Client: The target is the small subunit of 3-isopropylmalate dehydratase: MRVWRYGDDINTDQLFPGKYTYTCATPEEIKPHLLEDLDPSFASEVREGDIIIAGKNFGCGSSREQPVVGLRAAGIRAIIAESFARIFYRAAINQGLILIECPGAVHAYREGDEILLDVERGELSVGGKRFTFPPLPEEILAIRRAGGLLPYTREKLREKRKSQE

The starting minibinder is: REFFEYLALMQGDFEEYFEELSSLAERHGGDIYVSPEDDAYIFAFDPGDYLYIFVLLRDDDDAFVLGLRFRRRR

Predicted complex (target, then binder):
Amino acid sequence: MRVWRYGDDINTDQLFPGKYTYTCATPEEIKPHLLEDLDPSFASEVREGDIIIAGKNFGCGSSREQPVVGLRAAGIRAIIAESFARIFYRAAINQGLILIECPGAVHAYREGDEILLDVERGELSVGGKRFTFPPLPEEILAIRRAGGLLPYTREKLREKRKSQE
Amino acid sequence: REFFEYLALMQGDFEEYFEELSSLAERHGGDIYVSPEDDAYIFAFDPGDYLYIFVLLRDDDDAFVLGLRFRRRR
């Protein structure tokens, strides 16, 4: 697990360049361009289970879902930040990307620190210091397990139709 | 922010739900997301202390709607 550290006001264009807005639609088309301008090594080096840690107002800018689709598809386990832009929070729920608002952990983090995360228990360790955050609602975890809000909804529809048999 | 409420699973007319949800999103400065699969829409808006998300899945002339509500702190 690698930790990708960034600063304040990381906007959606930094996460996914605007020039690709109308030409990249699928996760496979989006992933190669993630953070192309901010951190060119990210797209080629990111691995399933990696974590982003950042400052204030993460995901500010436009309402495009592409940055969130890409980060989820690249295998980002969670994003830990001091705060998130409202519109990014909406998109993250839709895609099942886990967002953790934990200013204390962000302030404690130093480059090279180990991060241990238990999303289900709401527990986070940064450089050996322990932090807690409210455990995520079961429905948020279920949306993540289903692979996003749309797969989750399709599962609910299938369950409803089976109960009518 | 961590408070979650499951609102409903509903079936009904696609165009009727699409028009109603679009109107709600527009009134509250929300967003409409089109799925990579063109048969689905997500409506998101956050009046007051809550974030509302509705998923509209098309099923021929009918629709399946899932509604979710999250409480925001501050």

How does it sit?

Consultant: The structures and binding effects described here all come from prediction, not experiment. The binder lays its strands against a mostly helical surface. Its Ile42, Val55, Leu57, Phe64 and Leu66 cover the target's stretch from Leu149 to Leu157, while its Ile53 and Phe70 meet target Ile93. Binder Asp31 and Asp46 form salt bridges with target Arg90.

Client: What happens with the binder replacements aspartate 46 to glutamate and leucine 57 to aspartate?

Consultant: That candidate is a far poorer predicted binder, with no reliable pose. Asp46 originally pairs with target Arg86 and Arg90, and Leu57 rests against target Thr153 and Arg154. Glutamate keeps the charge, so putting an acid at a hydrophobic packing site is the likelier culprit, though neither replacement is isolated.

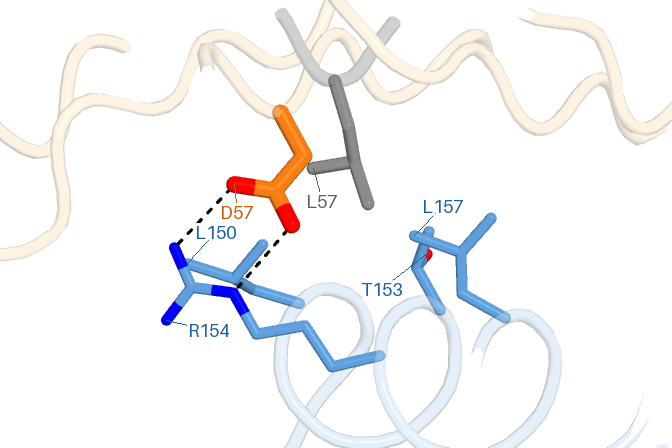
Leucine 57 to aspartate near target Thr153 and Arg154, with the old side chain gray, the new one orange and target residues blue. Dashes in these pictures mark polar contacts in a single prediction; the text goes by what most predictions agree on, which may be fewer bonds.

Client: And glutamate 37 to tyrosine with valine 55 to asparagine?

Consultant: These are predicted to destabilize the complex severely, again leaving the pose uncertain. Glu37 has no steady target contact to lose, but Val55 sits against target Leu149 and Thr153. A polar amide there may shed water without finding hydrogen-bond partners.

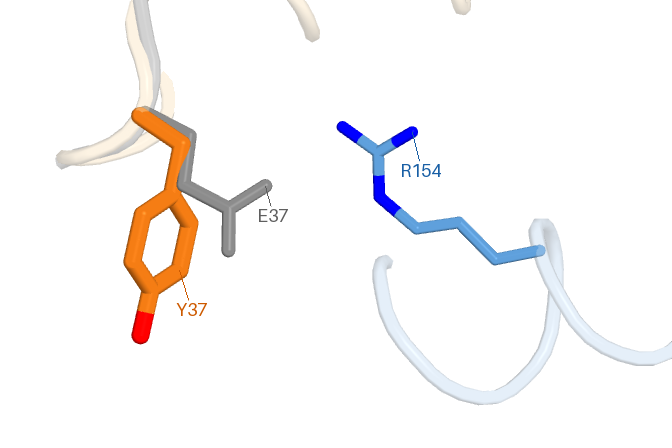
Glutamate 37 to tyrosine, overlaid on the earlier pose, near target Arg154.

Client: What about tyrosine 6 to glutamate with tyrosine 33 to asparagine?

Consultant: This candidate is a better predicted binder and becomes the running best. Tyr33 only leans on target Glu65, whereas Asn33 also hydrogen-bonds to it. Position 6 makes no steady contact either way, and binder Glu2 gains one with target Tyr89. The hydrogen bond may help, but credit belongs to the pair.

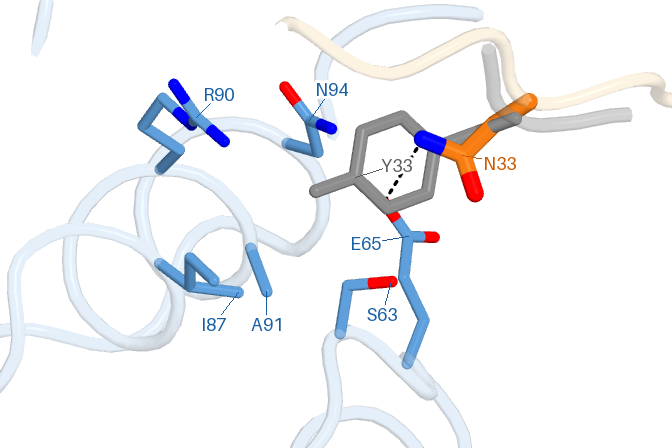
Tyrosine 33 to asparagine near target Glu65, Ile87 and Arg90.

Client: On that design, valine 55 to methionine and phenylalanine 64 to leucine?

Consultant: The result is a much poorer predicted binder that cannot be placed confidently. Val55 normally touches target Leu149 and Thr153, and Phe64 covers target Thr153 and Leu157. Both replacements are hydrophobic, so shape probably matters too: methionine is longer than valine, and leucine lacks the flat ring.

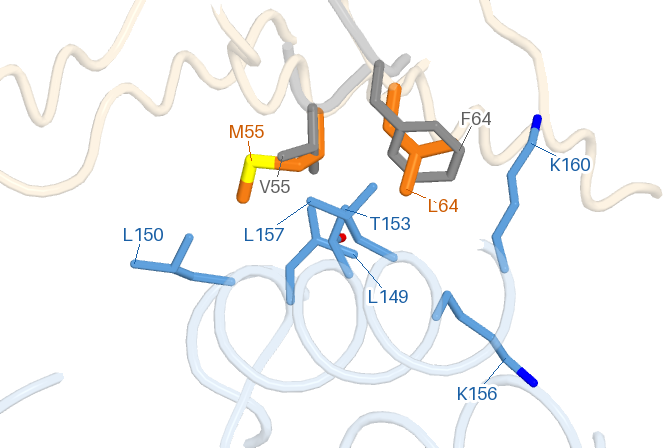
Valine 55 to methionine and phenylalanine 64 to leucine near target Leu149, Thr153 and Leu157.

Client: Serine 35 to tyrosine, alone?

Consultant: It is predicted to stabilize the complex and joins the running best. Serine only grazes target Leu150. Tyrosine packs against Leu150 and target Glu65 and hydrogen-bonds to the latter, apparently suiting a spot that is part greasy, part polar. Binder Glu6 also gains a salt bridge with target Lys156.

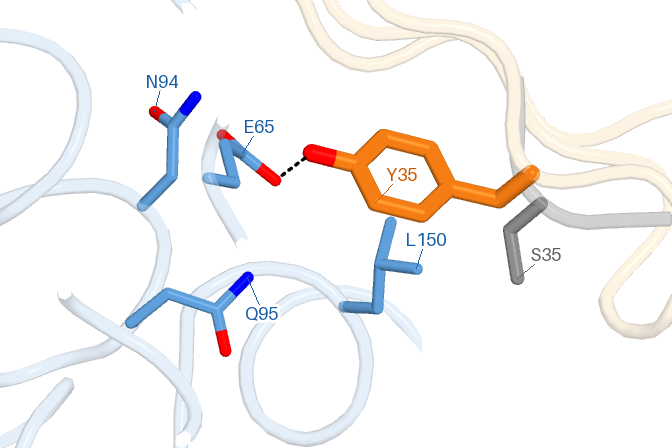
Serine 35 to tyrosine near target Glu65, Asn94 and Leu150.

Client: Proline 47 to glutamate?

Consultant: Predicted binding is essentially unchanged, so the proline stays. Neither side chain at this loop position makes steady contact with the target.

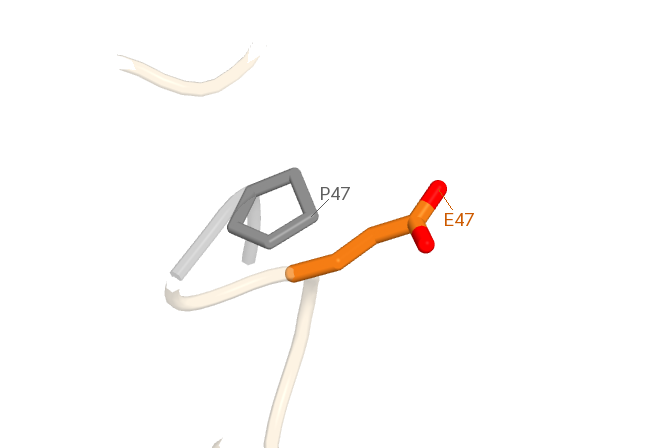
Proline 47 to glutamate, with no target residue close enough to draw.

Client: How does arginine 73 to tyrosine fare?

Consultant: About level with the running best in predicted binding, and it is not kept. Arginine's salt bridge with target Glu101 goes and tyrosine finds no partner, suggesting that this bridge contributes little.

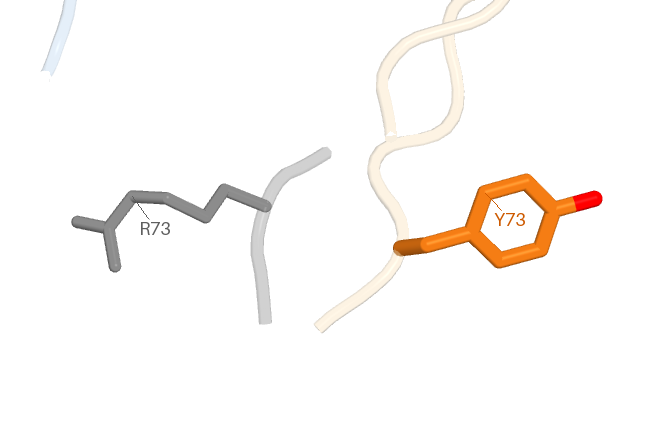
Arginine 73 to tyrosine, with the old binder overlaid on the new pose and no target residue nearby.

Client: Glycine 29 to asparagine with leucine 57 to valine?

Consultant: That makes a poorer predicted binder. Position 29 loses its faint touch on target Arg90, and the shorter valine only brushes target Thr153 and Arg154, where leucine packs. Binder Phe64 also slips off Thr153. Lost reach may explain it, although removing a loop glycine could strain the backbone too.

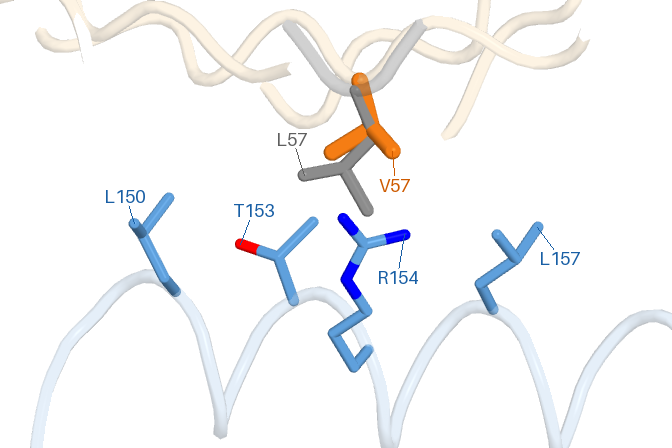
Leucine 57 to valine near target Thr153 and Arg154.

Client: Arginine 73 to serine?

Consultant: The predicted complex is about as stable as before, and the running best stands. Like tyrosine, serine gives up the bridge to target Glu101 at no evident cost.

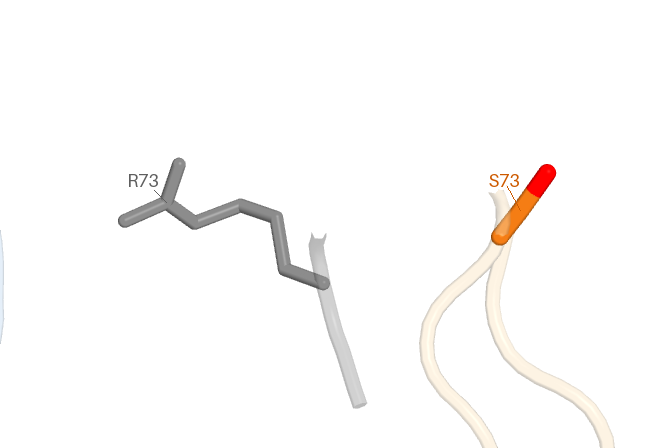
Arginine 73 to serine, with the old binder overlaid on the new pose and no target residue nearby.

Client: Tyrosine 35 to serine with phenylalanine 64 to aspartate?

Consultant: Together they are predicted to destabilize the complex. Serine surrenders the hydrogen bond to target Glu65 and most contact with target Leu150. Asp64 loses target Thr153, still touches Leu157 and gains a salt bridge with Arg161. Since the first replacement undoes a known gain, the aspartate's own effect is unclear.

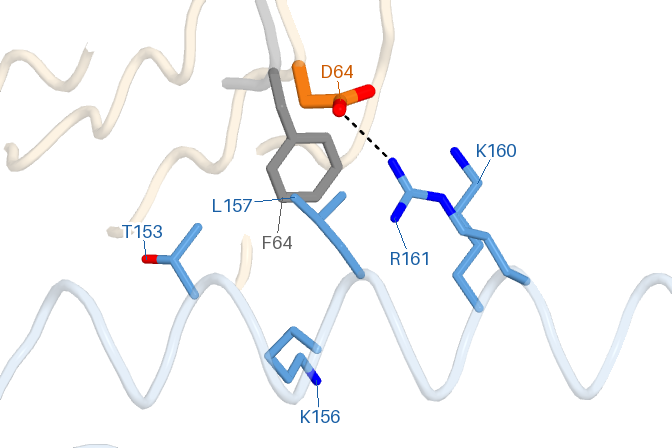
Phenylalanine 64 to aspartate near target Thr153, Leu157 and Arg161.

Client: Alanine 44 to glutamine with arginine 73 to glutamine?

Consultant: This candidate is a better predicted binder and takes over as the running best. Alanine scarcely reaches target Arg90. Gln44 lies against it and hydrogen-bonds to its backbone and to target Asn94, as befits an amide that can both donate and accept. Gln73 drops the bridge to target Glu101, like the neutral replacements there, so Gln44 probably supplies the gain.

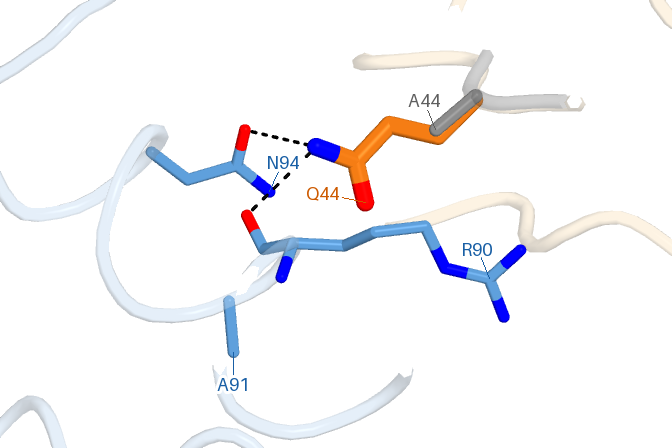
Alanine 44 to glutamine near target Arg90, Ala91 and Asn94.

Client: Asparagine 33 to phenylalanine with leucine 51 to histidine?

Consultant: The pair is predicted to stabilize the complex, and both enter the running best. Asn33 by now merely touches target Glu65, while Phe33 spreads across Glu65, Ile87, Arg90 and Ala91. His51 rests on Arg90 as leucine does, and binder Tyr35 gains a hydrogen bond to target Asn94. The ring's wider coverage is a plausible cause, though not separated from the histidine.

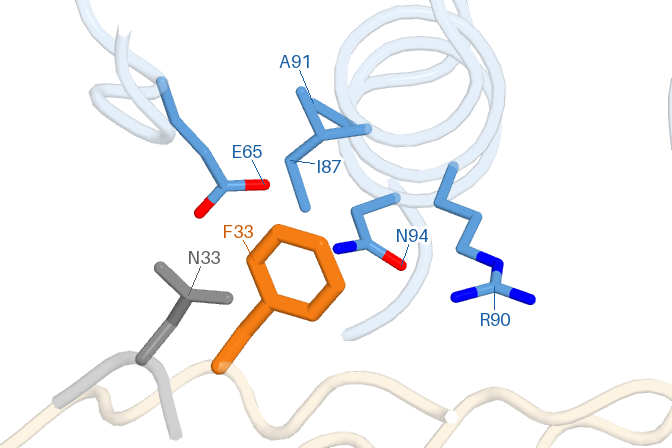
Asparagine 33 to phenylalanine near target Glu65, Ile87, Arg90 and Ala91.

Client: Phenylalanine 33 to histidine with leucine 68 to arginine?

Consultant: Here we get a far poorer predicted binder, in a shifted pose. Of phenylalanine's partners, His33 keeps only target Arg90, adding a hydrogen bond to it. Arg68 trades light contact with target Ile143 and Leu149 for Glu139, and binder Asp31 loses its bridge to Arg90. Either replacement could be too polar for its surroundings.

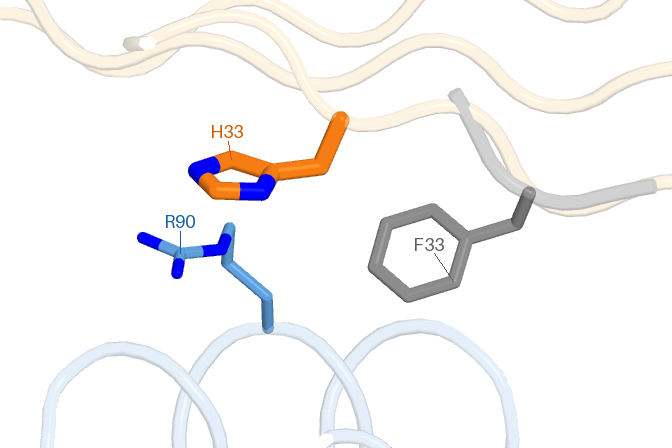
Phenylalanine 33 to histidine near target Arg90, with the old binder overlaid on the new pose.

Client: Arginine 69 to glutamate with phenylalanine 70 to leucine?

Consultant: They leave predicted binding much the same and are not carried forward. Position 69 has no steady contact with either charge. Leu70 keeps target Pro137 but loses Glu139 and Ile140, so the full ring seems dispensable here.

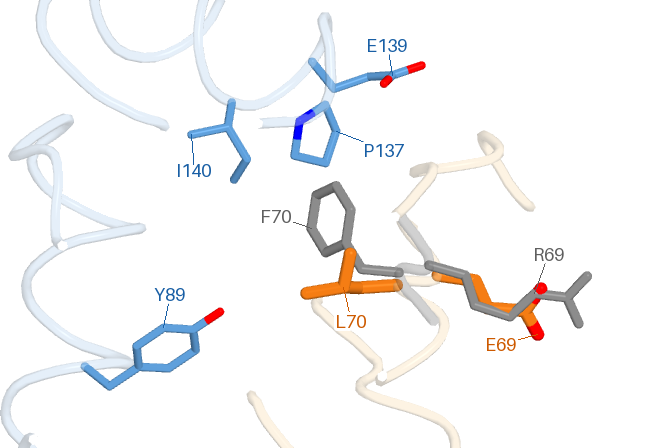
Arginine 69 to glutamate and phenylalanine 70 to leucine near target Pro137, Glu139 and Ile140.

Client: Serine 23 to arginine with isoleucine 42 to valine?

Consultant: No real change is predicted, so the running best holds. Helical position 23 stays clear of the target. Val42 keeps target Leu149 while losing Asn94 and Leu150; binder Leu68 picks up target Tyr152, perhaps compensating.

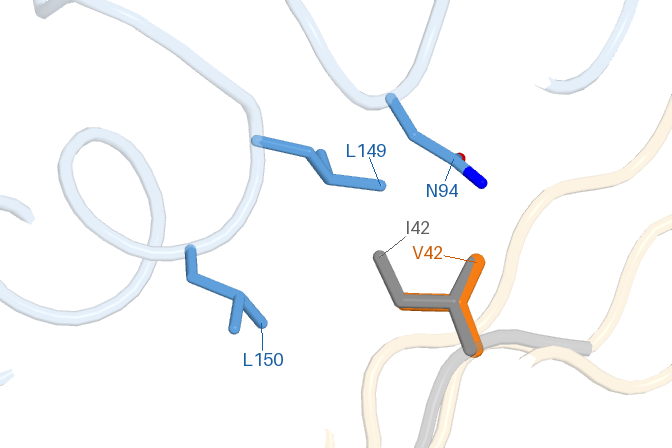
Isoleucine 42 to valine near target Asn94, Leu149 and Leu150.

Client: Phenylalanine 54 to valine?

Consultant: It is predicted to destabilize the complex. Neither residue steadily touches the target, so direct contacts don't explain this. The pose shifts, separating binder Asp31 from target Arg90 and bringing binder Glu37 near the like charge of target Glu65. Phe54 may support the binder's own fold.

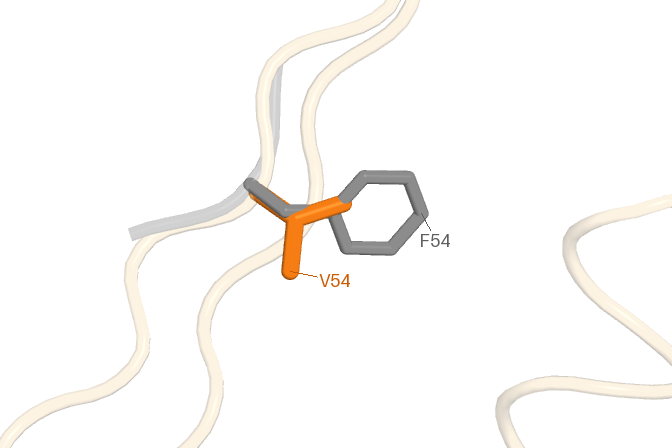
Phenylalanine 54 to valine, with no target residue close enough to draw.

Client: Methionine 10 to isoleucine with glutamine 44 to arginine?

Consultant: This candidate is a much poorer predicted binder. Ile10 adds only a glancing contact with target Lys160. Arg44 forfeits glutamine's hydrogen bonds to target Arg90 and Asn94 and sets a positive charge against Arg90, which probably accounts for most of the loss.

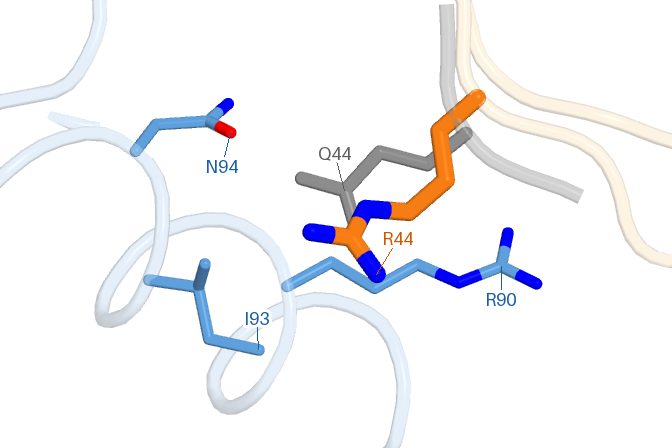
Glutamine 44 to arginine near target Arg90, Ile93 and Asn94.

Client: Leucine 66 to threonine?

Consultant: That single replacement is predicted to destabilize the complex greatly. Leucine packs against target Tyr152 and Thr153, whereas the shorter, more polar threonine just skims Thr153 and Lys156. The pose shifts, and binder Asp31 loses its packing against target Ile87 and Arg90. Leu66 appears to anchor the whole arrangement.

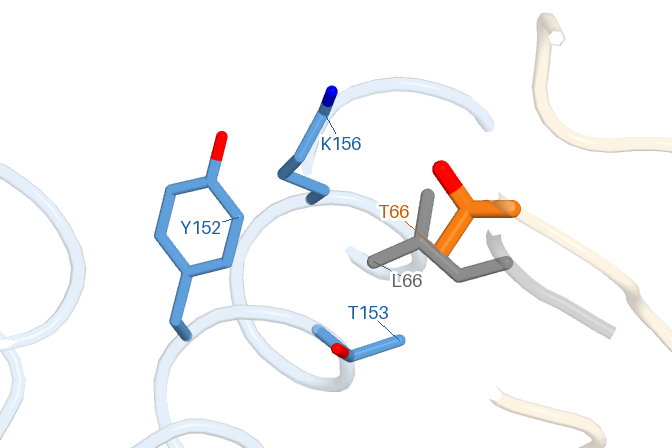
Leucine 66 to threonine near target Tyr152, Thr153 and Lys156.

Client: Which design is best overall?

Consultant: The one carrying Glu6, Phe33, Tyr35, Gln44, His51 and Gln73. It is a far better predicted binder than the start, with a confidently modelled interface: REFFEELALMQGDFEEYFEELSSLAERHGGDIFVYPEDDAYIFQFDPGDYHYIFVLLRDDDDAFVLGLRFRRQR

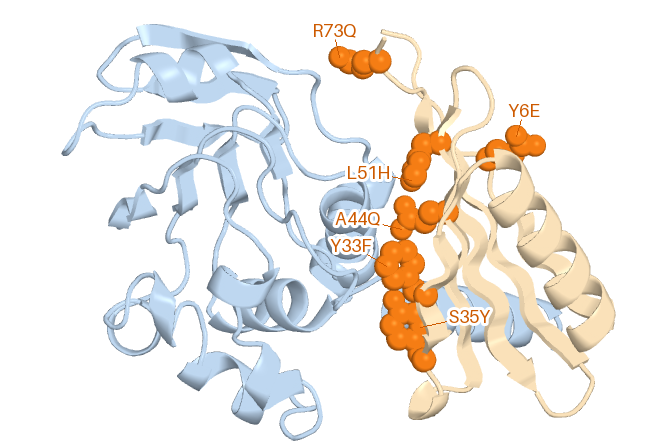
The final complex, with the target pale blue, the binder pale orange and side chains that differ from the start as orange spheres.

Client: So what does this target want from a binder?

Consultant: The predictions favor well-fitted hydrophobic side chains along the target's Leu149 to Leu157 helix: binder Leu66, most clearly, with Val55, Leu57 and Phe64. At the other patch, they favor Phe33 over target Ile87 and Ala91, Tyr35 spanning target Glu65 and Leu150, and a neutral amide at 44 bonding to target Arg90 and Asn94. Binder Asp31 and Asp46 complement Arg90's charge. Binder positions 42 and 70 seem to accept somewhat smaller hydrophobic residues, and 47 and 73 are forgiving.

They disfavor polar or shortened side chains at 55, 57 and 66, a positive charge at 44, and trimming Phe54, which matters even without touching the target.